# A minibinder against a KfrA domain-containing protein

The surface covered by the binder had two parts. One was a patch of nonpolar side chains, prolines and lysines near the target's N-terminus. The other was a long helix near its C-terminus, with a hydrophobic stripe flanked by charged residues. The target was a KfrA N-terminal DNA-binding domain-containing protein from Colwelliaceae, and the binder was an 84-residue, three-helix minibinder.

Target sequence: MTIIDEILICANKLANEGKKPSVALIKAKLNKNVPLPTIISTLKTWQHEPDFIAIECEDEKPIELAESPTQVNDDMKKLIQQTLNQELAEMKKELSDMKALIKELTKQLKQQD

Starting binder: SNALSPKVVDDLMFIAEELIMEAYEIRREVKSEEEAKEKLKAVVRDYYNGYMPHVPEGQKKPVKIIFDGMYMMLMSRLEKEYNN

Predicted complex (target, then binder):
Amino acid sequence: MTIIDEILICANKLANEGKKPSVALIKAKLNKNVPLPTIISTLKTWQHEPDFIAIECEDEKPIELAESPTQVNDDMKKLIQQTLNQELAEMKKELSDMKALIKELTKQLKQQD
Amino acid sequence: SNALSPKVVDDLMFIAEELIMEAYEIRREVKSEEEAKEKLKAVVRDYYNGYMPHVPEGQKKPVKIIFDGMYMMLMSRLEKEYNN
């Protein structure tokens, strides 16, 4: 079992709980001194695998996911989706602004030398 | 030279995503602007202290400048949200 597997299992468990895996949460859960670049590189390519939550062949909870009917009614579902999309758009705009800042600073630093 | 490697720039882009998500979580959960500022400072400091030791020596100064820029931008947005 590798440290990368531990990070992946931790991320999958967090996602199964409805939490976004973050570097901070993974550091808190792992009880190990894992180098930050290792967590970053692992999360960059991480894709949620709900069944990968145990080391080796421990088939613990493959069937937890599809429990509840999410079909309440179409109008309420559309409203919830629109609200989530608006919040996501606001985060994407702030992220775009921050990435533009990083690019501009990087360019300016190259021009100094 | 002070040129940042593509790997370090990509890492900083990822950290920016993490910091923005953390800042949004703080703004949703914390009512006090003063407490929110303290939490944001701690989050940025944790990323800085965790990442900087792994940055090649020739890139440490540019990375610090970018962290300072990210911090100022995040703090400015947080102050705007609590003073609306």
């Amino acid at each position: 079992m590798t440290i990368i597997d531990e990070i992946l299992i931790c991320a999958n468990k967090l996602a199964n709980e409805g939490k976004k895996p973050s570097v901070a949460l993974i550091k808190a859960k792992l009880n190990k001194n894992v180098p930050l670049p290792t967590i970053i590189s692992t999360l960059k390519t991480w894709q949620h695998e709900p069944d990968f939550i145990a080391i080796e062949c421990e088939d613990e909870k493959p069937i937890e996911l599809a429990e509840s009917p999410t079909q309440v009614n179409d109008d309420m579902k559309k409203l919830i989706q629109q609200t989530l999309n608006q919040e996501l758009a606001e985060m994407k705009k702030e992220l775009s602004d921050m990435k533009a800042l990083i690019k501009e600073l990087t360019k300016q630093l190259k021009q100094q030398d | 030279s002070n040129a940042l490697s593509p790997k370090v720039v990509d890492d900083l882009m990822f950290i920016a995503e993490e910091l923005i998500m953390e800042a949004y979580e703080i703004r949703r959960e914390v009512k006090s602007e003063e407490e929110a500022k303290e939490k944001l400072k701690a989050v940025v400091r944790d990323y800085y202290n965790g990442y900087m030791p792994h940055v090649p020596e020739g890139q440490k100064k540019p990375v610090k400048i970018i962290f300072d820029g990210m911090y100022m931008m995040l703090m400015s947005r947080l102050e705007k949200e609590y003073n609306n």

All structures here were computed models, and all binding outcomes were predicted from them rather than measured.

The binder's first helix touched both parts of the surface, its second faced the patch, and its third ran along the long helix. Each candidate carried one or two swaps and was compared with the reference, meaning the best design up to that point.

## Glu18Arg/Ile66Thr

Binder Glu18, in helix 1, lay against target Val23 and hydrogen-bonded to its backbone. Binder Ile66, in helix 3, touched target Ile102 and Leu105. Swapping them for arginine and threonine was predicted to reduce affinity.

The candidate could not be placed reliably on the target. Reversing a charge beside the backbone or putting a small polar group on the hydrophobic stripe could each have been responsible.

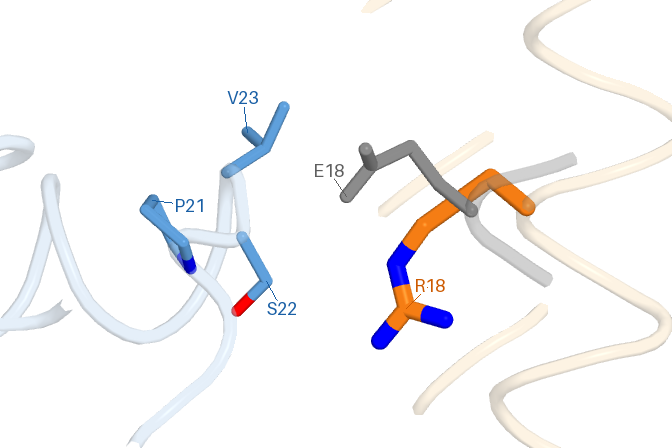
Glu18Arg laid onto the earlier design's pose near target Pro21, Ser22 and Val23, with the old side chain gray, the new one orange and target residues blue. In every panel, a dashed line is a polar contact in that particular model; the discussion ignores those that don't recur across predictions.

## Tyr47Trp/Gly50Phe

Both swaps added bulk to binder helix 2, where Tyr47 rested on target Val23 and Gly50 grazed target Leu36 and Pro37. The pair seemed to leave predicted affinity lower.

No dependable model of the complex emerged. The larger rings may have crowded the patch, although neither was tested alone.

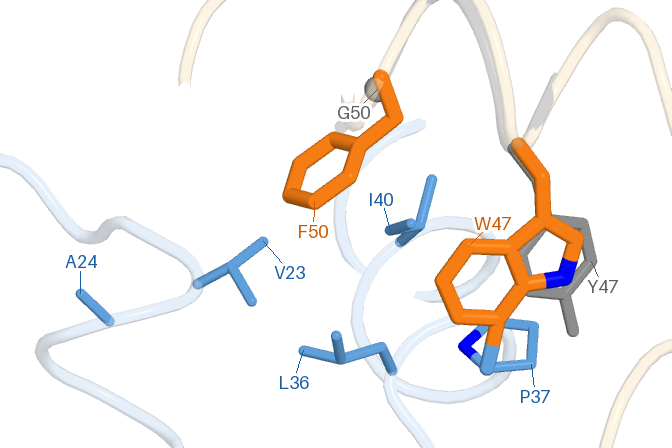
Tyr47Trp/Gly50Phe with target Val23, Ala24, Leu36, Pro37 and Ile40.

## Leu4Pro

Proline replaced Leu4, which sat in the binder's N-terminal loop and contacted target Thr106. Against the reference, this candidate ranked better in predicted binding, and it became the new reference.

Pro4 only brushed target Thr106 and Leu109, but binder Ala3 now settled against target Leu109 and Lys110. Proline restricts the backbone, so it may have helped by positioning its neighbor.

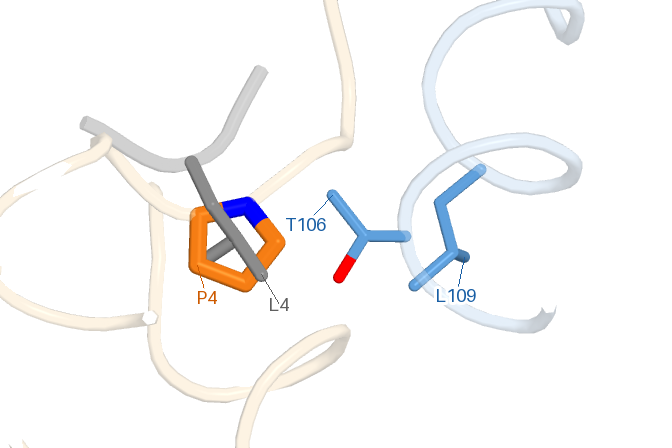
Leu4Pro beside target Thr106 and Leu109.

## Ala3Tyr

Binder Ala3, now lying on target Leu109 and Lys110, was enlarged to tyrosine. After this swap the binder was expected to bind about as before, and alanine stayed.

Tyr3 touched the same two residues, and binder Asn2 gained a backbone hydrogen bond to target Asp113. The loop apparently had room for a ring but drew little benefit from it.

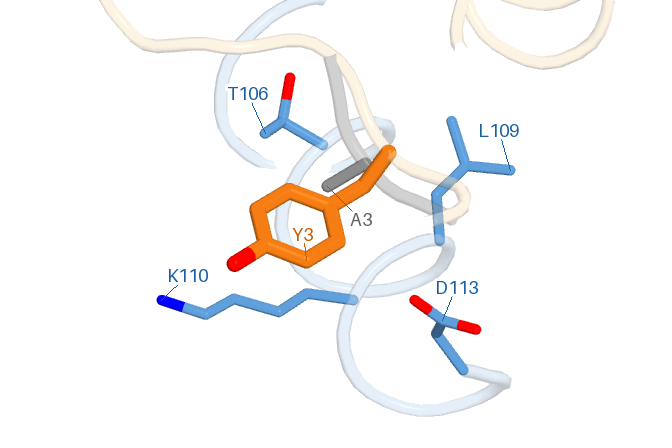
Ala3Tyr with target Thr106, Leu109, Lys110 and Asp113.

## Met13Glu

Glutamate took the place of Met13 in binder helix 1, which contacted target Lys99, Ile102 and Lys103. The takeaway was that predicted binding held steady, so the reference did not change.

Glu13 still touched target Lys99 and Ile102, but lost Lys103 and formed no salt bridge. A negative charge near lysines may have offset the loss of nonpolar surface.

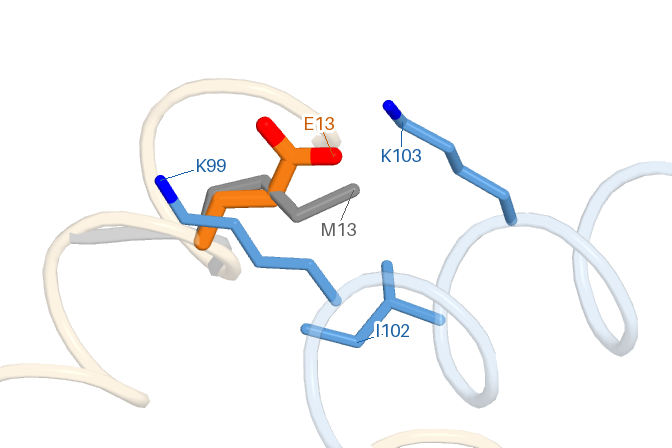
Met13Glu with target Lys99, Ile102 and Lys103.

## Glu22Asp

Binder Glu22, in helix 1, made only glancing contact with target Ala24 and was shortened to aspartate. Modeled engagement of the target persisted essentially unchanged, and the swap was not kept.

Asp22 had no consistent target contact. Elsewhere, binder Asn2 gained a backbone hydrogen bond to target Asp113, and binder Tyr24 reached target Glu90. The original contact was probably too marginal to matter.

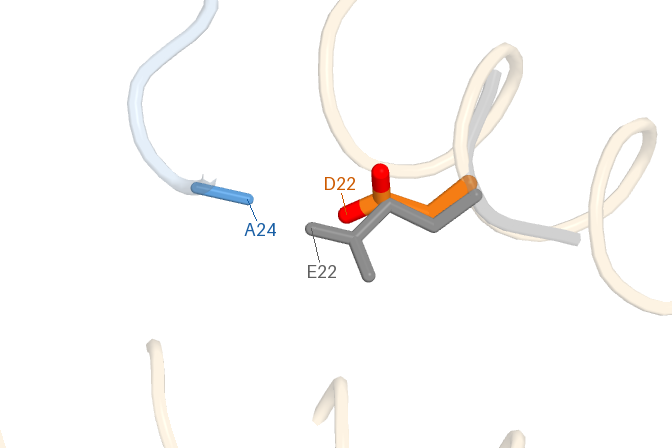
Glu22Asp near target Ala24.

## Tyr24Arg

Arginine replaced Tyr24 of binder helix 1, whose side chain lay on target Met91. In the modeled complex this was an affinity-neutral change, and tyrosine remained.

Arg24 kept that contact, formed salt bridges with target Glu87, Glu90 and Glu94, and hydrogen-bonded to the Glu87 backbone. Charged groups give up water and freedom of motion when they pair, which may explain why the added bonds brought no net gain.

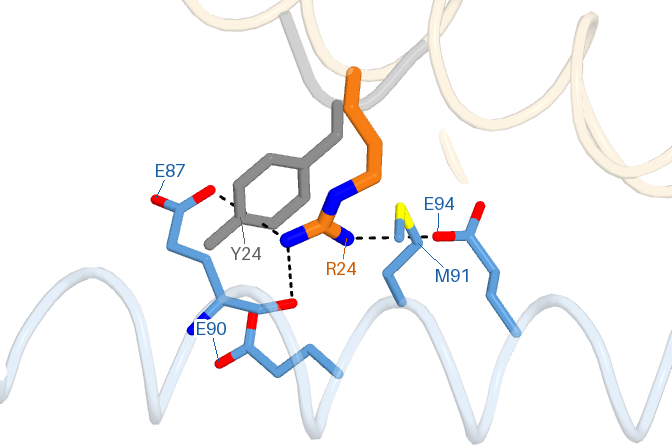
Tyr24Arg among target Glu87, Glu90, Met91 and Glu94.

## Met70Arg

Binder Met70, in helix 3, sat against target Met98 and Ile102. Exchanging it for arginine appeared to leave predicted affinity far lower.

The modeling gave no trustworthy bound arrangement. Both side chains are long and flexible, so the likely problem was a charge placed on the hydrophobic stripe, where it would be poorly solvated.

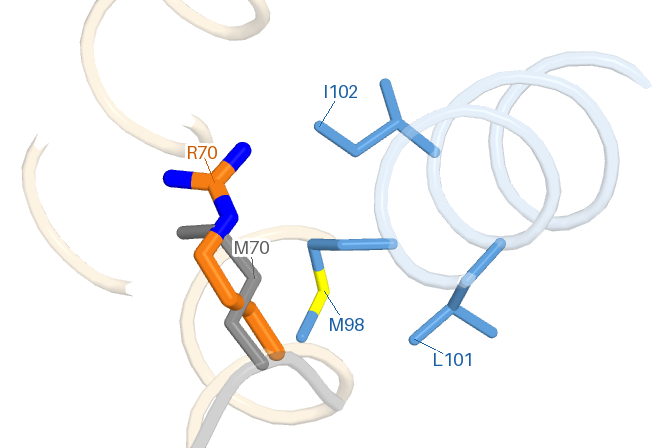
Met70Arg with target Met98, Leu101 and Ile102.

## Tyr47Val/Pro62His

Valine replaced binder Tyr47, which touched target Val23, and histidine replaced Pro62 of binder helix 3, which touched target Leu109. Relative to the reference, computed binding was far worse.

The binder's position was too uncertain to assign new contacts. Valine may have left a gap, or histidine may have disturbed the fit of helix 3. Both candidates that replaced Tyr47 fared worse, but each carried a second swap.

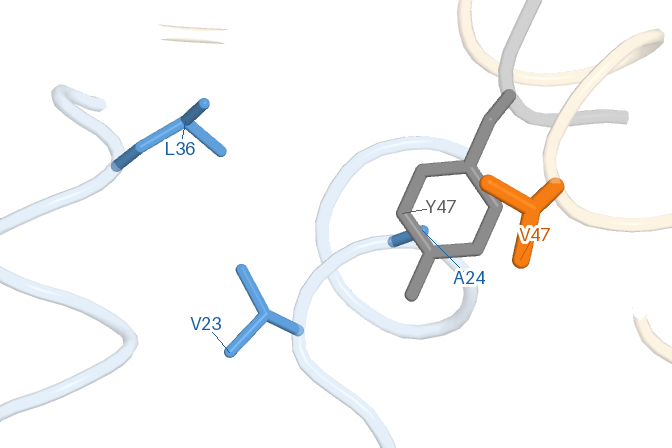
Tyr47Val with target Val23, Ala24 and Leu36.

## Arg77Phe

Arg77, in binder helix 3, lay along target Glu94 and formed a salt bridge with it. After a swap to phenylalanine, the binder was predicted to bind much as before, and the reference stood.

Phe77 still contacted target Glu94, which lost its salt bridges to both this position and binder Arg27. Meanwhile, binder Ile20 met target Met98, and binder Tyr24 touched target Glu90 and hydrogen-bonded to its backbone. These gains plausibly balanced the losses.

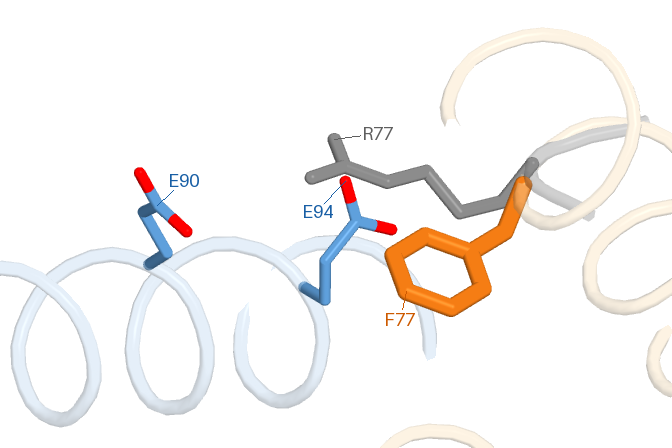
Arg77Phe beside target Glu90 and Glu94.

## His54Tyr

Tyrosine replaced His54 of binder helix 2, which rested on target Pro35 and Pro37. Predicted engagement of the target intensified, and the swap was carried forward.

Tyr54 touched the same two prolines, so no new partner explained the gain. Aromatic faces interact well with proline rings, and the larger ring of tyrosine may have covered them better.

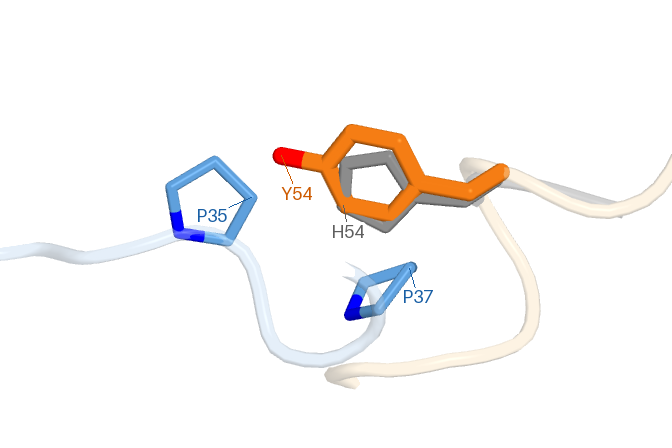
His54Tyr beside target Pro35 and Pro37.

## Asn2Glu/Ala16Gln

Asn2, in the binder's N-terminal loop, skimmed target Leu109 and Gln112, while Ala16 in binder helix 1 contacted target Met98. Introducing glutamate and glutamine was predicted to be a strongly affinity-reducing change.

Glu2 grazed target Asp113. Gln16 touched target Met98 and Ile102 and hydrogen-bonded to the backbones of Met98 and Lys99. However, binder Ala3 and Ile20 lost contact with target Leu109 and Glu94, respectively, and binder Glu17 lost a salt bridge to target Lys20. Glutamine may have wedged the surfaces apart, though its effect was not isolated.

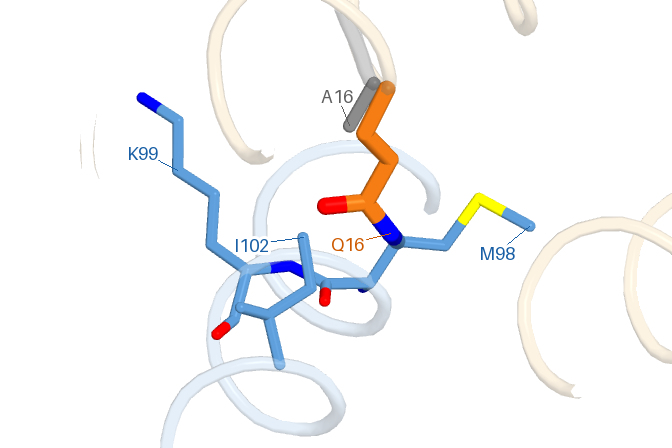
Ala16Gln with target Met98, Lys99 and Ile102.

## Tyr54Ile

Binder Tyr54, lying over target Pro35 and Pro37, was changed to isoleucine. This seemed to leave computed affinity lower, so tyrosine stayed.

Ile54 reached only target Pro37, and binder Tyr47 and Tyr51 lost target Leu36 and Pro37, respectively. New contacts from binder Pro4 to target Thr106 and from binder Leu12 to target Ile102 evidently did not compensate. Taken together, the three residues tried here suggested that a broad, flat ring mattered more than hydrophobicity alone.

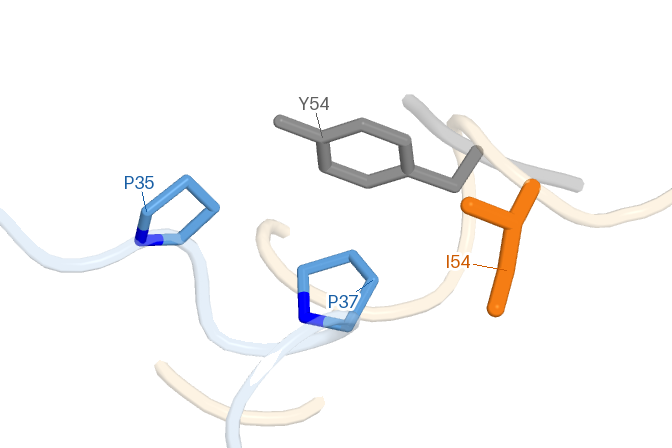
Tyr54Ile beside target Pro35 and Pro37.

## Leu19Met

Methionine replaced Leu19 of binder helix 1, which had no lasting contact with the target. Compared with the reference, predicted binding was better, and this candidate took over.

Met19 made no lasting contact either. Binder Met21 gained contact with target Met91, while binder Tyr24 lost a hydrogen bond to target Glu94. The contacts did not clearly explain the gain, which may have come from altered packing within the binder.

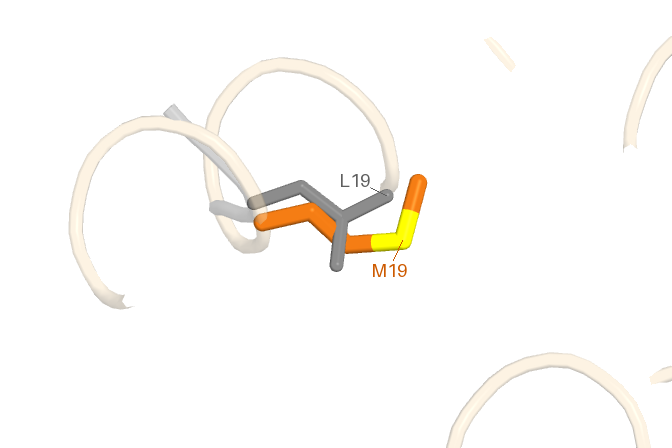
Leu19Met, with no target residue close enough to be drawn.

## Ser1Gln/Pro4Leu

Binder Ser1 hydrogen-bonded to target Asp113, and binder Pro4 lightly touched target Thr106 and Leu109. After the first became glutamine and the second returned to leucine, the binder was expected to bind far more loosely.

Gln1 merely brushed target Asp113. Leu4 regained target Thr106, but binder Ala3 came away from target Leu109. This agreed with the idea that proline positioned the loop, although the lost hydrogen bond may also have contributed.

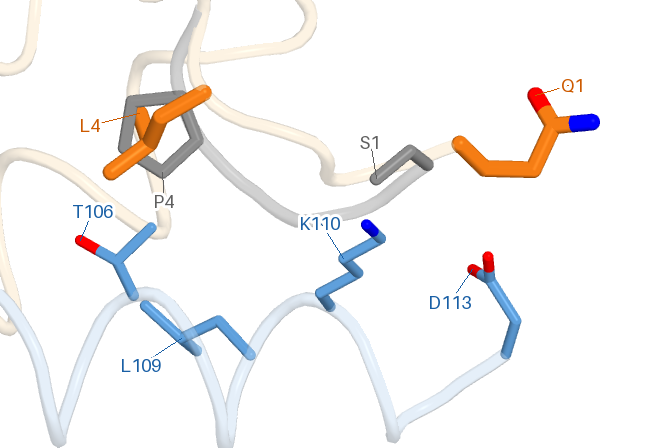
Ser1Gln/Pro4Leu with target Thr106, Leu109, Lys110 and Asp113.

## Asp11Phe

Asp11, in binder helix 1, formed a salt bridge with target Lys44 and was swapped for phenylalanine. Here the takeaway was that predicted binding deteriorated.

Phe11 lay against target Pro37 and Ile40 instead. Binder Met21 lost target Met91, and binder Tyr24 traded contact with target Glu87 for a hydrogen bond to target Glu94. The new nonpolar contacts apparently could not make up for the lost charge pair and these shifts.

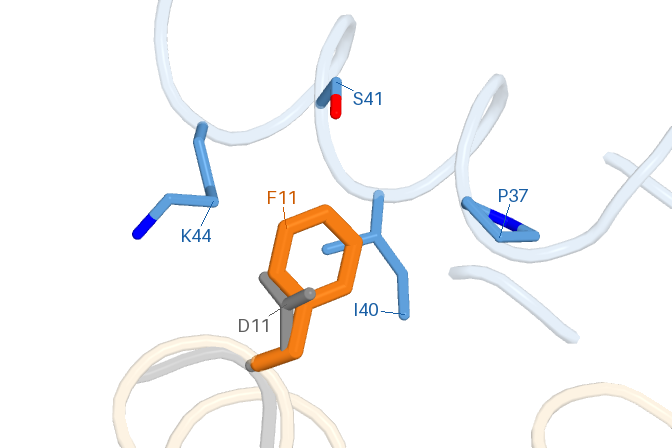
Asp11Phe with target Pro37, Ile40, Ser41 and Lys44.

## Glu18Asn/Met73Asn

Binder Glu18 touched target Ser22 and Val23 and hydrogen-bonded to the Val23 backbone. Binder Met73, in helix 3, touched target Asp97, Met98 and Leu101. With asparagine at both positions, modeled engagement intensified, and both swaps entered the reference.

Asn18 preserved the contact and hydrogen bond with target Val23, and Asn73 retained target Met98 and Leu101. Binder Arg77 gained a salt bridge to target Asp97, and binder Tyr24 a hydrogen bond to target Glu94. Binder Met21, Tyr51 and Tyr54 lost target Lys20, Pro37 and Pro35, respectively. A compact amide may have suited the backbone site, or the shorter residue 73 may have made room for Arg77; neither swap could be credited alone.

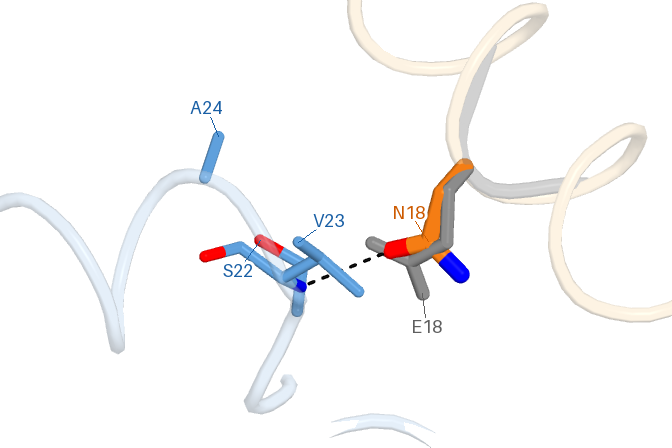
Glu18Asn with target Ser22, Val23 and Ala24.

## Ile20Gln

Glutamine replaced Ile20 of binder helix 1, which rested on target Glu94 and Leu95. For the bound complex, this was computed to be an affinity-reducing change, and isoleucine was retained.

Gln20 kept both contacts and added hydrogen bonds to the backbones of target Met91 and Leu95. Binder Tyr54 regained target Pro35, but binder Met21 and Tyr24 lost target Met91 and Glu90, respectively. Burying an amide probably cost more than it earned by bonding to a helical backbone that already had hydrogen-bond partners.

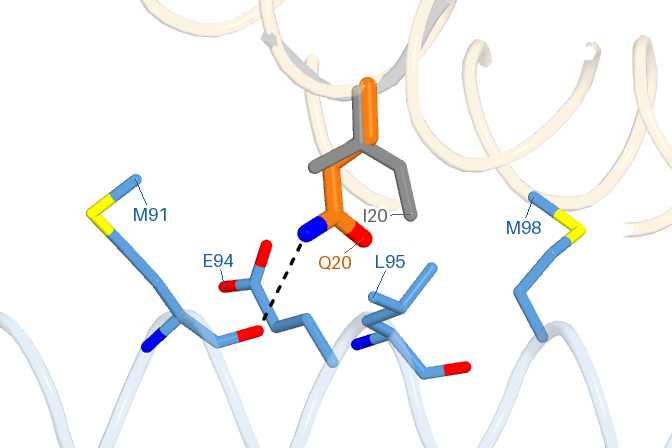
Ile20Gln with target Met91, Glu94, Leu95 and Met98.

## The final design

The best design overall carried Leu4Pro/Glu18Asn/Leu19Met/His54Tyr/Met73Asn. Its predicted binding was far better than that of the starting binder, and its interface was modeled with confidence.

Final binder: SNAPSPKVVDDLMFIAENMIMEAYEIRREVKSEEEAKEKLKAVVRDYYNGYMPYVPEGQKKPVKIIFDGMYMNLMSRLEKEYNN

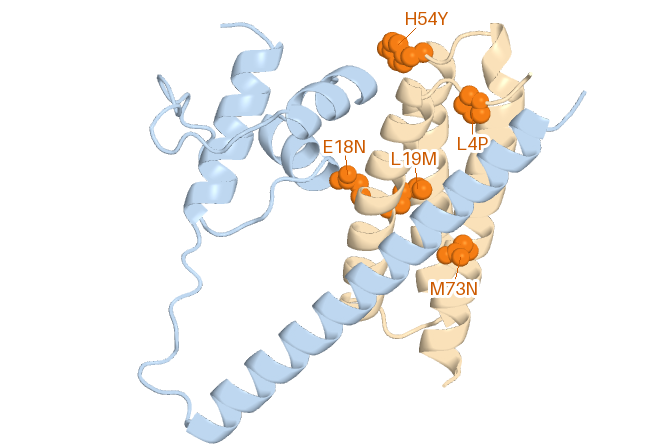
The whole final complex, with the target pale blue, the binder pale orange and the side chains that differ from the start as orange spheres.

## What this target wanted from a binder

Along the target's long helix, the predictions favored mostly nonpolar side chains. Binder Met70 and Ile20 had the clearest support, since single charged or polar swaps there lowered predicted affinity. Evidence for a small Ala16, and for Pro62 and Ile66, came only from paired swaps. Binder position 73 accepted asparagine, and positions 3, 13, 22, 24 and 77 each tolerated the one alternative tried.

On the N-terminal patch, the predictions favored tyrosine at binder position 54 against target Pro37, and an acid at position 11 paired with target Lys44. The best design also had a compact hydrogen-bonding residue at position 18 and kept Tyr47, both against target Val23. Binder Phe14, Ile15 and Tyr51 covered target Ile40 but were never varied. With little or no direct contact, proline at binder position 4 and methionine at 19 were each preferred to leucine.

The predictions argued against placing a charge in the middle of the hydrophobic stripe, trading the acid at binder position 11 for a ring, or replacing the ring at 54 with a branched side chain. Extra hydrogen bonds and salt bridges did not by themselves ensure better predicted binding.